The target is a DUF6630 domain-containing protein from Flavobacteriaceae.

Target sequence: MGRIEPLLELAKLISEDDSFVSEVQLAENQPFNYLGQFERALQERGIHSAIPSLPWIAFVDGLARRDQLVELDWKDDPQELIATTMKLLKNHPEHEGLAEPIKKIEPFIDEDIEEFLPQLNAALKEFDVQLVWIDIDSDSYPLTILPSKNVDEAERLASEADYGSLKL

Starting nanobody, numbered sequentially along its chain: QWQLVESGGGLVQAGGSLRLSCTASGFISDLTFIGWYRQTAGNEREWVAFILKSGRTLYADSVKGRFTISRDNAKNTVYLQMNSLKPEDTAVYYCAALKTGEFRLSWGQGTPVTVSS

Nothing here comes from the bench: all structures and changes in binding are computed predictions.

Round 1 makes the swap p.Thr32Lys in CDR1, and the variant is predicted to bind more weakly. Thr32 rests against the target's Phe127 and Asp128 and hydrogen-bonds to the latter. Lysine forms a salt bridge with Asp128 instead, but both it and binder Leu58 lose touch with Phe127. The charge pair apparently does not repay those losses. The starting design remains the template, the best design so far, on which each new swap is made.

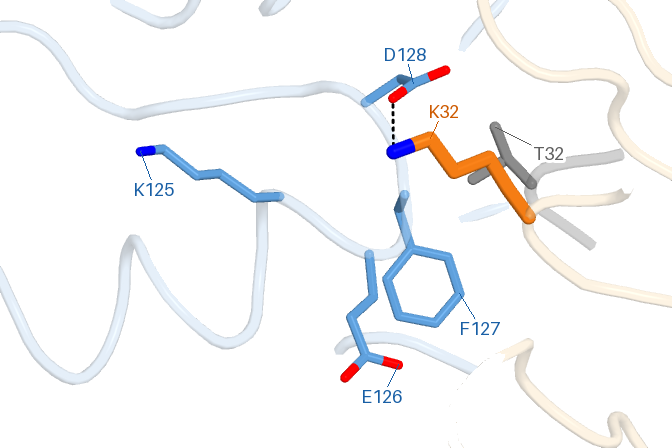
The p.Thr32Lys swap, with the old side chain gray, the new one orange and target residues Lys125 to Asp128 blue. Dashes in these pictures mark polar contacts in a single prediction; the text goes by what most predictions agree on, which may be fewer bonds.

Round 2 tries p.Arg104Pro in CDR3, giving a design predicted to bind far more tightly. Arginine has no lasting partner, whereas proline lies against target Glu94. Next door, binder Phe103 leaves the target's Lys149 and gains His95, Leu98 and Asp128. Proline restricts the backbone, so it may hold the loop in a shape that seats its aromatic neighbor. This design becomes the template.

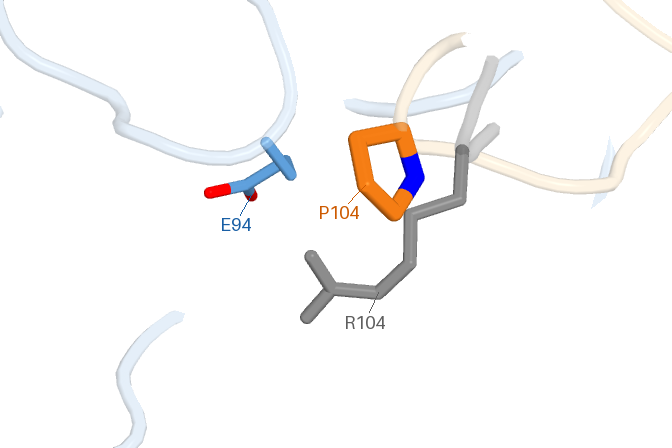
The p.Arg104Pro swap beside target Glu94.

With p.Phe50Met in CDR2, the round 3 design is predicted to bind more tightly. Both side chains touch the target's helical residues Pro101 and Phe127, so the contacts do not explain the gain. Flexible methionine may simply fit this hydrophobic spot more comfortably than a rigid ring. Met50 joins Pro104 in the template.

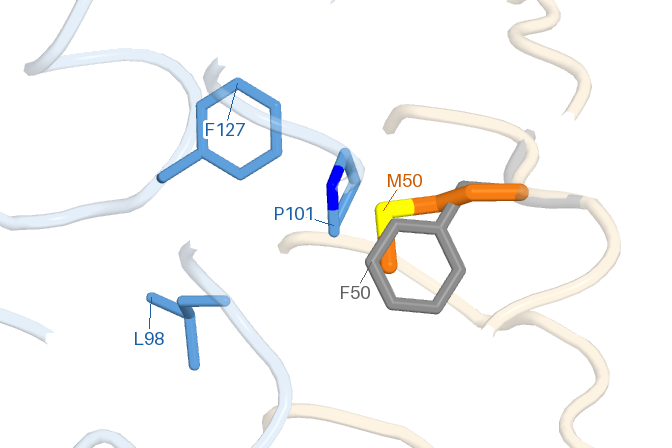
The p.Phe50Met swap near target Leu98, Pro101 and Phe127.

Round 4 pairs p.Leu58Trp in CDR2 with p.Phe103Met in CDR3, and the result is predicted to bind far more weakly. Leu58 only grazes the target, while tryptophan leans on its Lys104 and Ile105. Met103 keeps target Leu98 and Asp128 and adds Glu94, but gives up His95, Val129 and Pro147. Losing the well-surrounded phenyl ring is a plausible cause, though the swaps cannot be judged separately. Neither is kept.

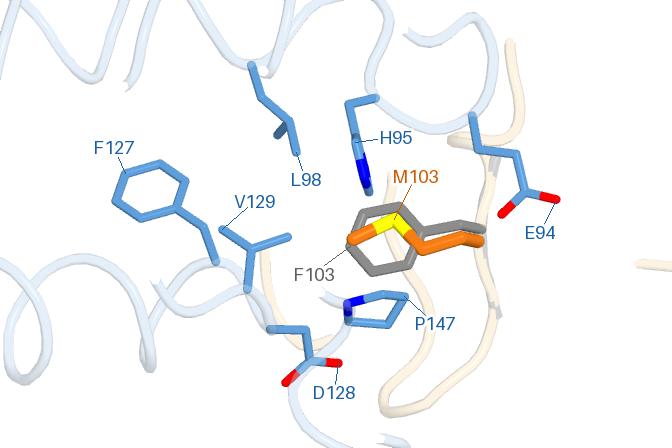
The p.Phe103Met swap among target residues including His95, Leu98, Val129 and Pro147.

Round 5 introduces p.Thr32Ser, which is predicted to leave binding about the same. Serine preserves the hydrogen bond to target Asp128 without threonine's packing, and binder Leu58 picks up target Lys104. The hydroxyl therefore seems to matter more than the methyl group. The template retains threonine.

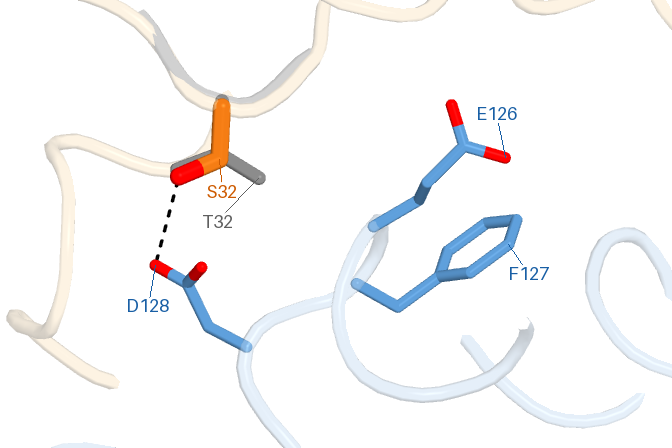
The p.Thr32Ser swap alongside target Glu126, Phe127 and Asp128.

In round 6, the p.Leu58Met variant is predicted to bind about as tightly as the template. Methionine settles against target Lys104 and Phe127, which leucine only brushes, and binder Trp47 gains a backbone hydrogen bond to target Glu100. These additions bring no clear benefit, and the swap is set aside.

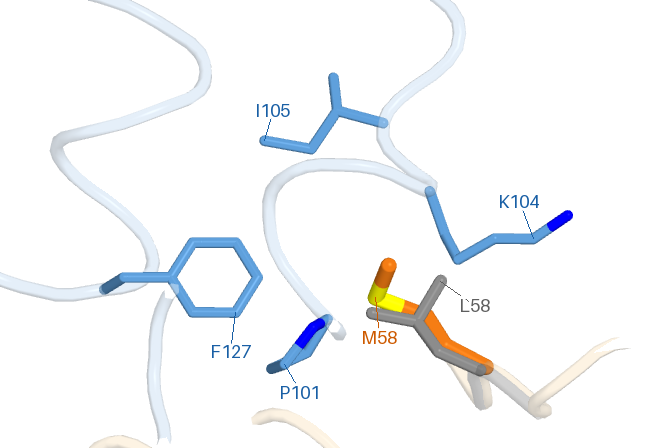
The p.Leu58Met swap with target Pro101, Lys104, Ile105 and Phe127.

Round 7 places p.Phe33Lys in CDR1, and this design is predicted to bind much more weakly. Phe33 covers the target's hydrophobic Leu98 and Phe127. The lysine variant cannot be placed reliably on the target, so its contacts are unknown, but a charged group is probably ill suited to that nonpolar patch. Phe33 stays.

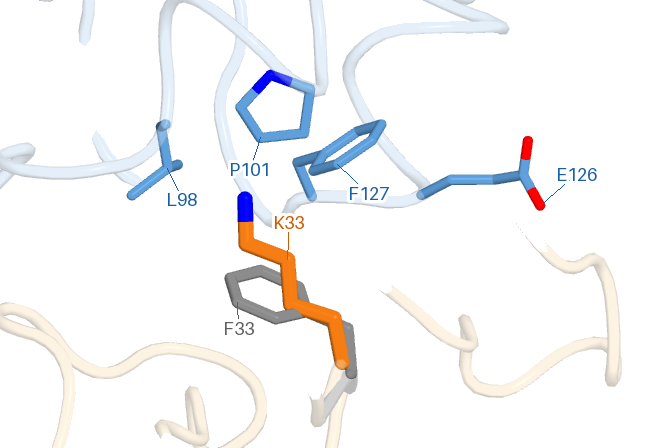
The p.Phe33Lys variant overlaid on the template's pose, near target Leu98, Pro101, Glu126 and Phe127.

Round 8 combines p.Thr32Asp with p.Leu105His in CDR3; the double variant is predicted to bind more weakly. Asp32 replaces the hydrogen bond to target Asp128 with a nearby like charge. His105 trades leucine's contact with target Leu98 for His95 and Glu96, hydrogen-bonding to the Glu96 backbone. Elsewhere, binder Arg56 loses its salt bridge to target Glu126. Repulsion between the aspartates may contribute, but either swap could be responsible, and both are dropped.

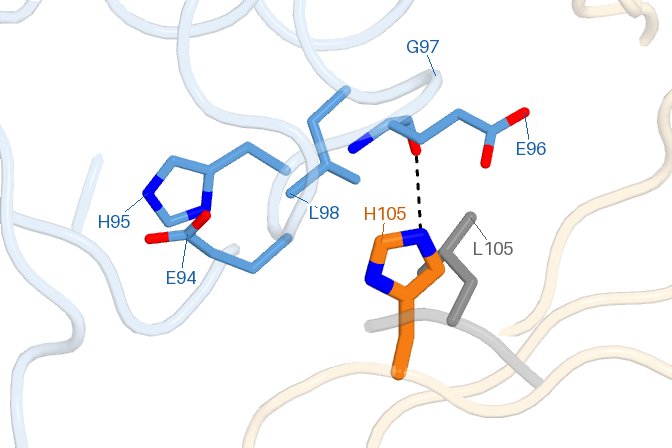
The p.Leu105His swap beside the target stretch from Glu94 to Leu98.

Round 9 tests p.Pro104Ser, and the nanobody is predicted to bind far more weakly. Serine still touches target Glu94, so that contact alone is unlikely to explain proline's value. Binder Phe103, however, loses target His95 and Leu98 and meets Lys149 and Asn150, largely reversing its shift in round 2. This supports the inference that proline positions the ring, and Pro104 remains.

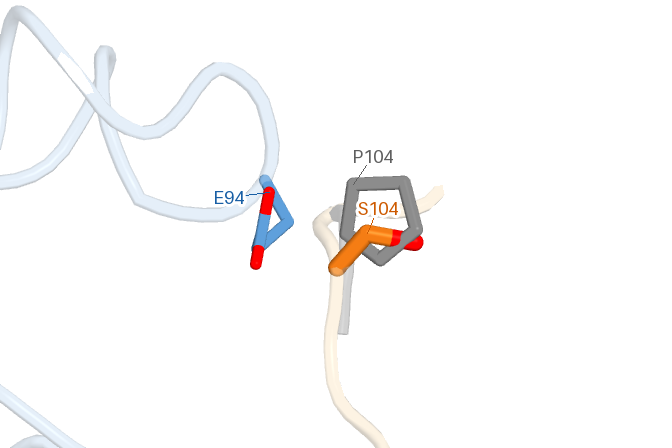
The p.Pro104Ser swap next to target Glu94.

Carrying p.Leu98Lys and p.Leu105Trp, both in CDR3, the round 10 design is predicted to bind more weakly. Binder Lys98 turns a packing contact with target Asp128 into a salt bridge. Trp105 keeps target Leu98, adds Gly97 and hydrogen-bonds to the Glu94 backbone. Meanwhile, binder Phe103 loses target Leu98 and Val129, and Pro104 parts from Glu94. Together the swaps seem to unsettle the loop's existing fit, and neither is carried forward.

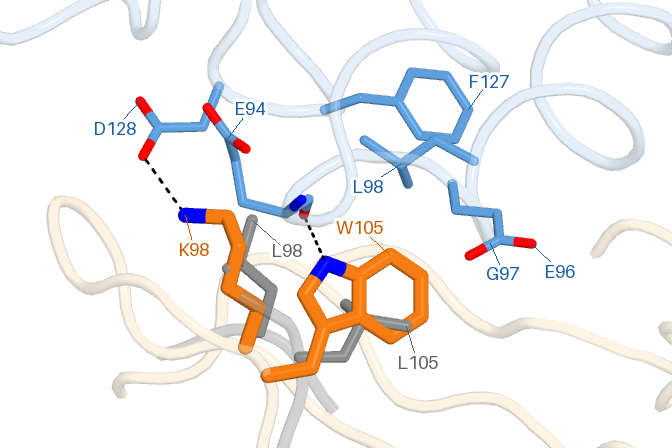
The p.Leu98Lys and p.Leu105Trp swaps with target residues including Glu94, Gly97, Leu98 and Asp128.

Round 11 brings p.Gly101Gln and p.Phe103Gly into CDR3, for a variant predicted to bind much more weakly. The Gly101 backbone hydrogen-bonds to target Asp128 and Lys149, and glutamine keeps only the Asp128 bond. With no side chain, Gly103 holds none of the ring's former partners. The vacated surface probably matters, although the glutamine may share the blame. The template is unchanged.

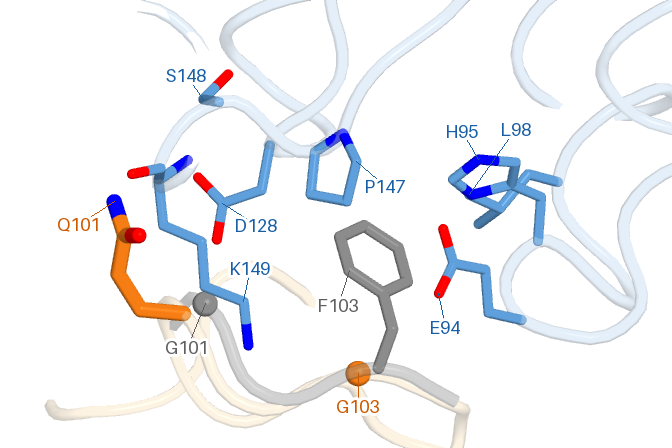
The p.Gly101Gln and p.Phe103Gly swaps near target residues including His95, Leu98, Asp128, Pro147 and Lys149.

In round 12, p.Leu58Phe yields a design predicted to bind more weakly. Like tryptophan earlier, the ring lies against target Lys104 and Ile105. New backbone hydrogen bonds appear nearby, but target Glu126 loses both its contact with binder Leu52 and its salt bridge with binder Arg56. Since methionine is tolerated here, rigid bulk may be nudging CDR2 out of place. The template keeps leucine.

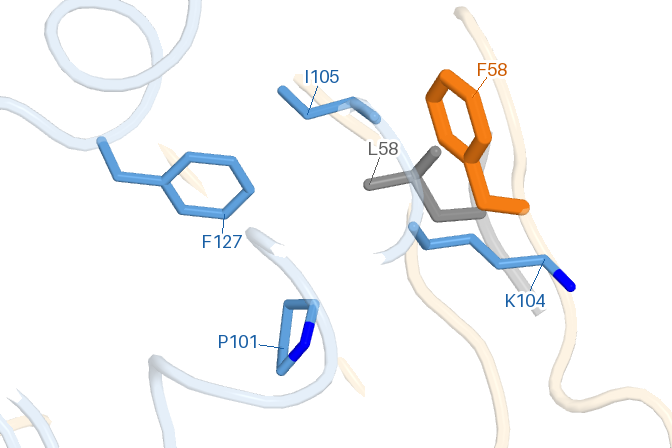
The p.Leu58Phe swap facing target Pro101, Lys104, Ile105 and Phe127.

Round 13 makes p.Gly101Trp, and the variant is predicted to bind far more weakly. Where glycine offers only backbone hydrogen bonds, tryptophan reaches the target's Leu89, His92, His95, Leu98, Asp128, Val129 and Pro147. So broad a footprint does not itself explain a loss. Much of it is already Phe103's territory, however, so the indole may crowd the site, or the loop may need glycine's flexibility. Gly101 is retained.

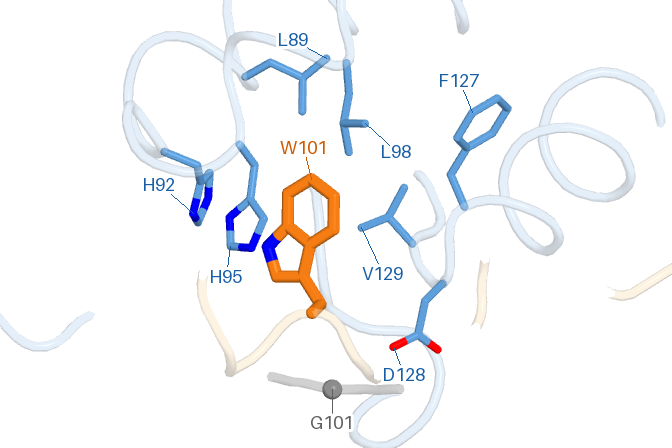
The p.Gly101Trp swap, with the template overlaid on the new pose, among target residues including Leu89, His92, His95 and Val129.

Round 14 applies p.Phe103Leu, producing a nanobody predicted to bind more weakly. Leucine touches target Glu94 and Pro147 but misses His95, Leu98, Asp128 and Val129. This single swap suggests that hydrophobicity is not enough and that the site prefers a broad, flat ring. Phenylalanine stays in the template.

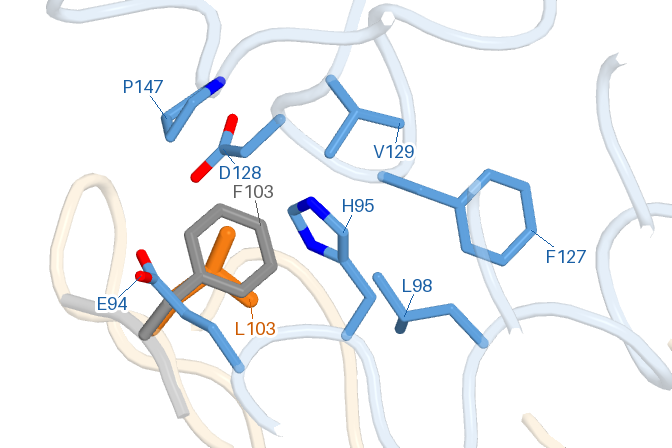
The p.Phe103Leu swap amid target residues including Glu94, His95, Leu98, Val129 and Pro147.

Round 15 joins p.Thr32Ser with p.Leu98Pro, and the design is predicted to bind more tightly. Ser32 keeps the hydrogen bond to target Asp128, while Pro98 only skims that residue, which leucine rested against. Binder Glu102 gains a salt bridge to target Lys149, and binder Leu58 meets target Phe127, although the Gly101 backbone bonds and the Arg56 salt bridge disappear. Serine alone makes little difference in round 5, so the gain probably comes from proline reshaping CDR3, perhaps with serine's help. Both swaps enter the template.

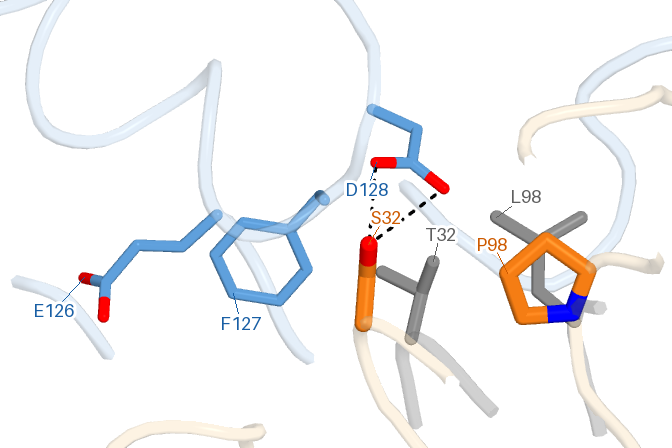
The p.Thr32Ser and p.Leu98Pro swaps beside target Glu126, Phe127 and Asp128.

The best design overall carries p.Thr32Ser, p.Phe50Met, p.Leu98Pro and p.Arg104Pro. It is predicted to bind far more tightly than the starting nanobody, and its interface is modelled with confidence.

Final sequence: QWQLVESGGGLVQAGGSLRLSCTASGFISDLSFIGWYRQTAGNEREWVAMILKSGRTLYADSVKGRFTISRDNAKNTVYLQMNSLKPEDTAVYYCAAPKTGEFPLSWGQGTPVTVSS

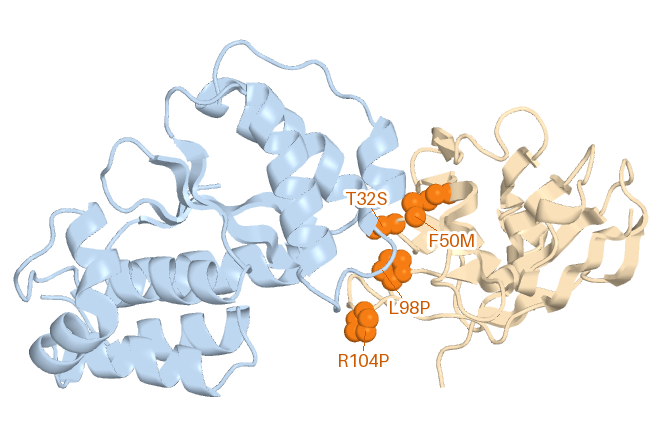
The whole final complex, with the target pale blue, the binder pale orange and the side chains that differ from the start as orange spheres.

Against this target, the predictions favor hydrophobic cover for its Leu98, Pro101 and Phe127, supplied by binder Phe33 and Met50, and a Phe103 ring seated among target His95, Leu98, Val129 and Pro147. In CDR3 they favor proline at 104, glycine at 101 and, alongside Ser32, proline at 98, probably for loop shape. Binder position 32 suits a small hydroxyl side chain facing target Asp128, and position 58 suits leucine or methionine. Around this core, binder Arg45, Asp61 and Glu102 form modelled salt bridges with target Glu96, Lys104 and Lys149, though no swap tests them directly. The predictions disfavor charge at binder positions 32 and 33, aromatic bulk at 58 and 101, and new contacts gained at the expense of Phe103's fit.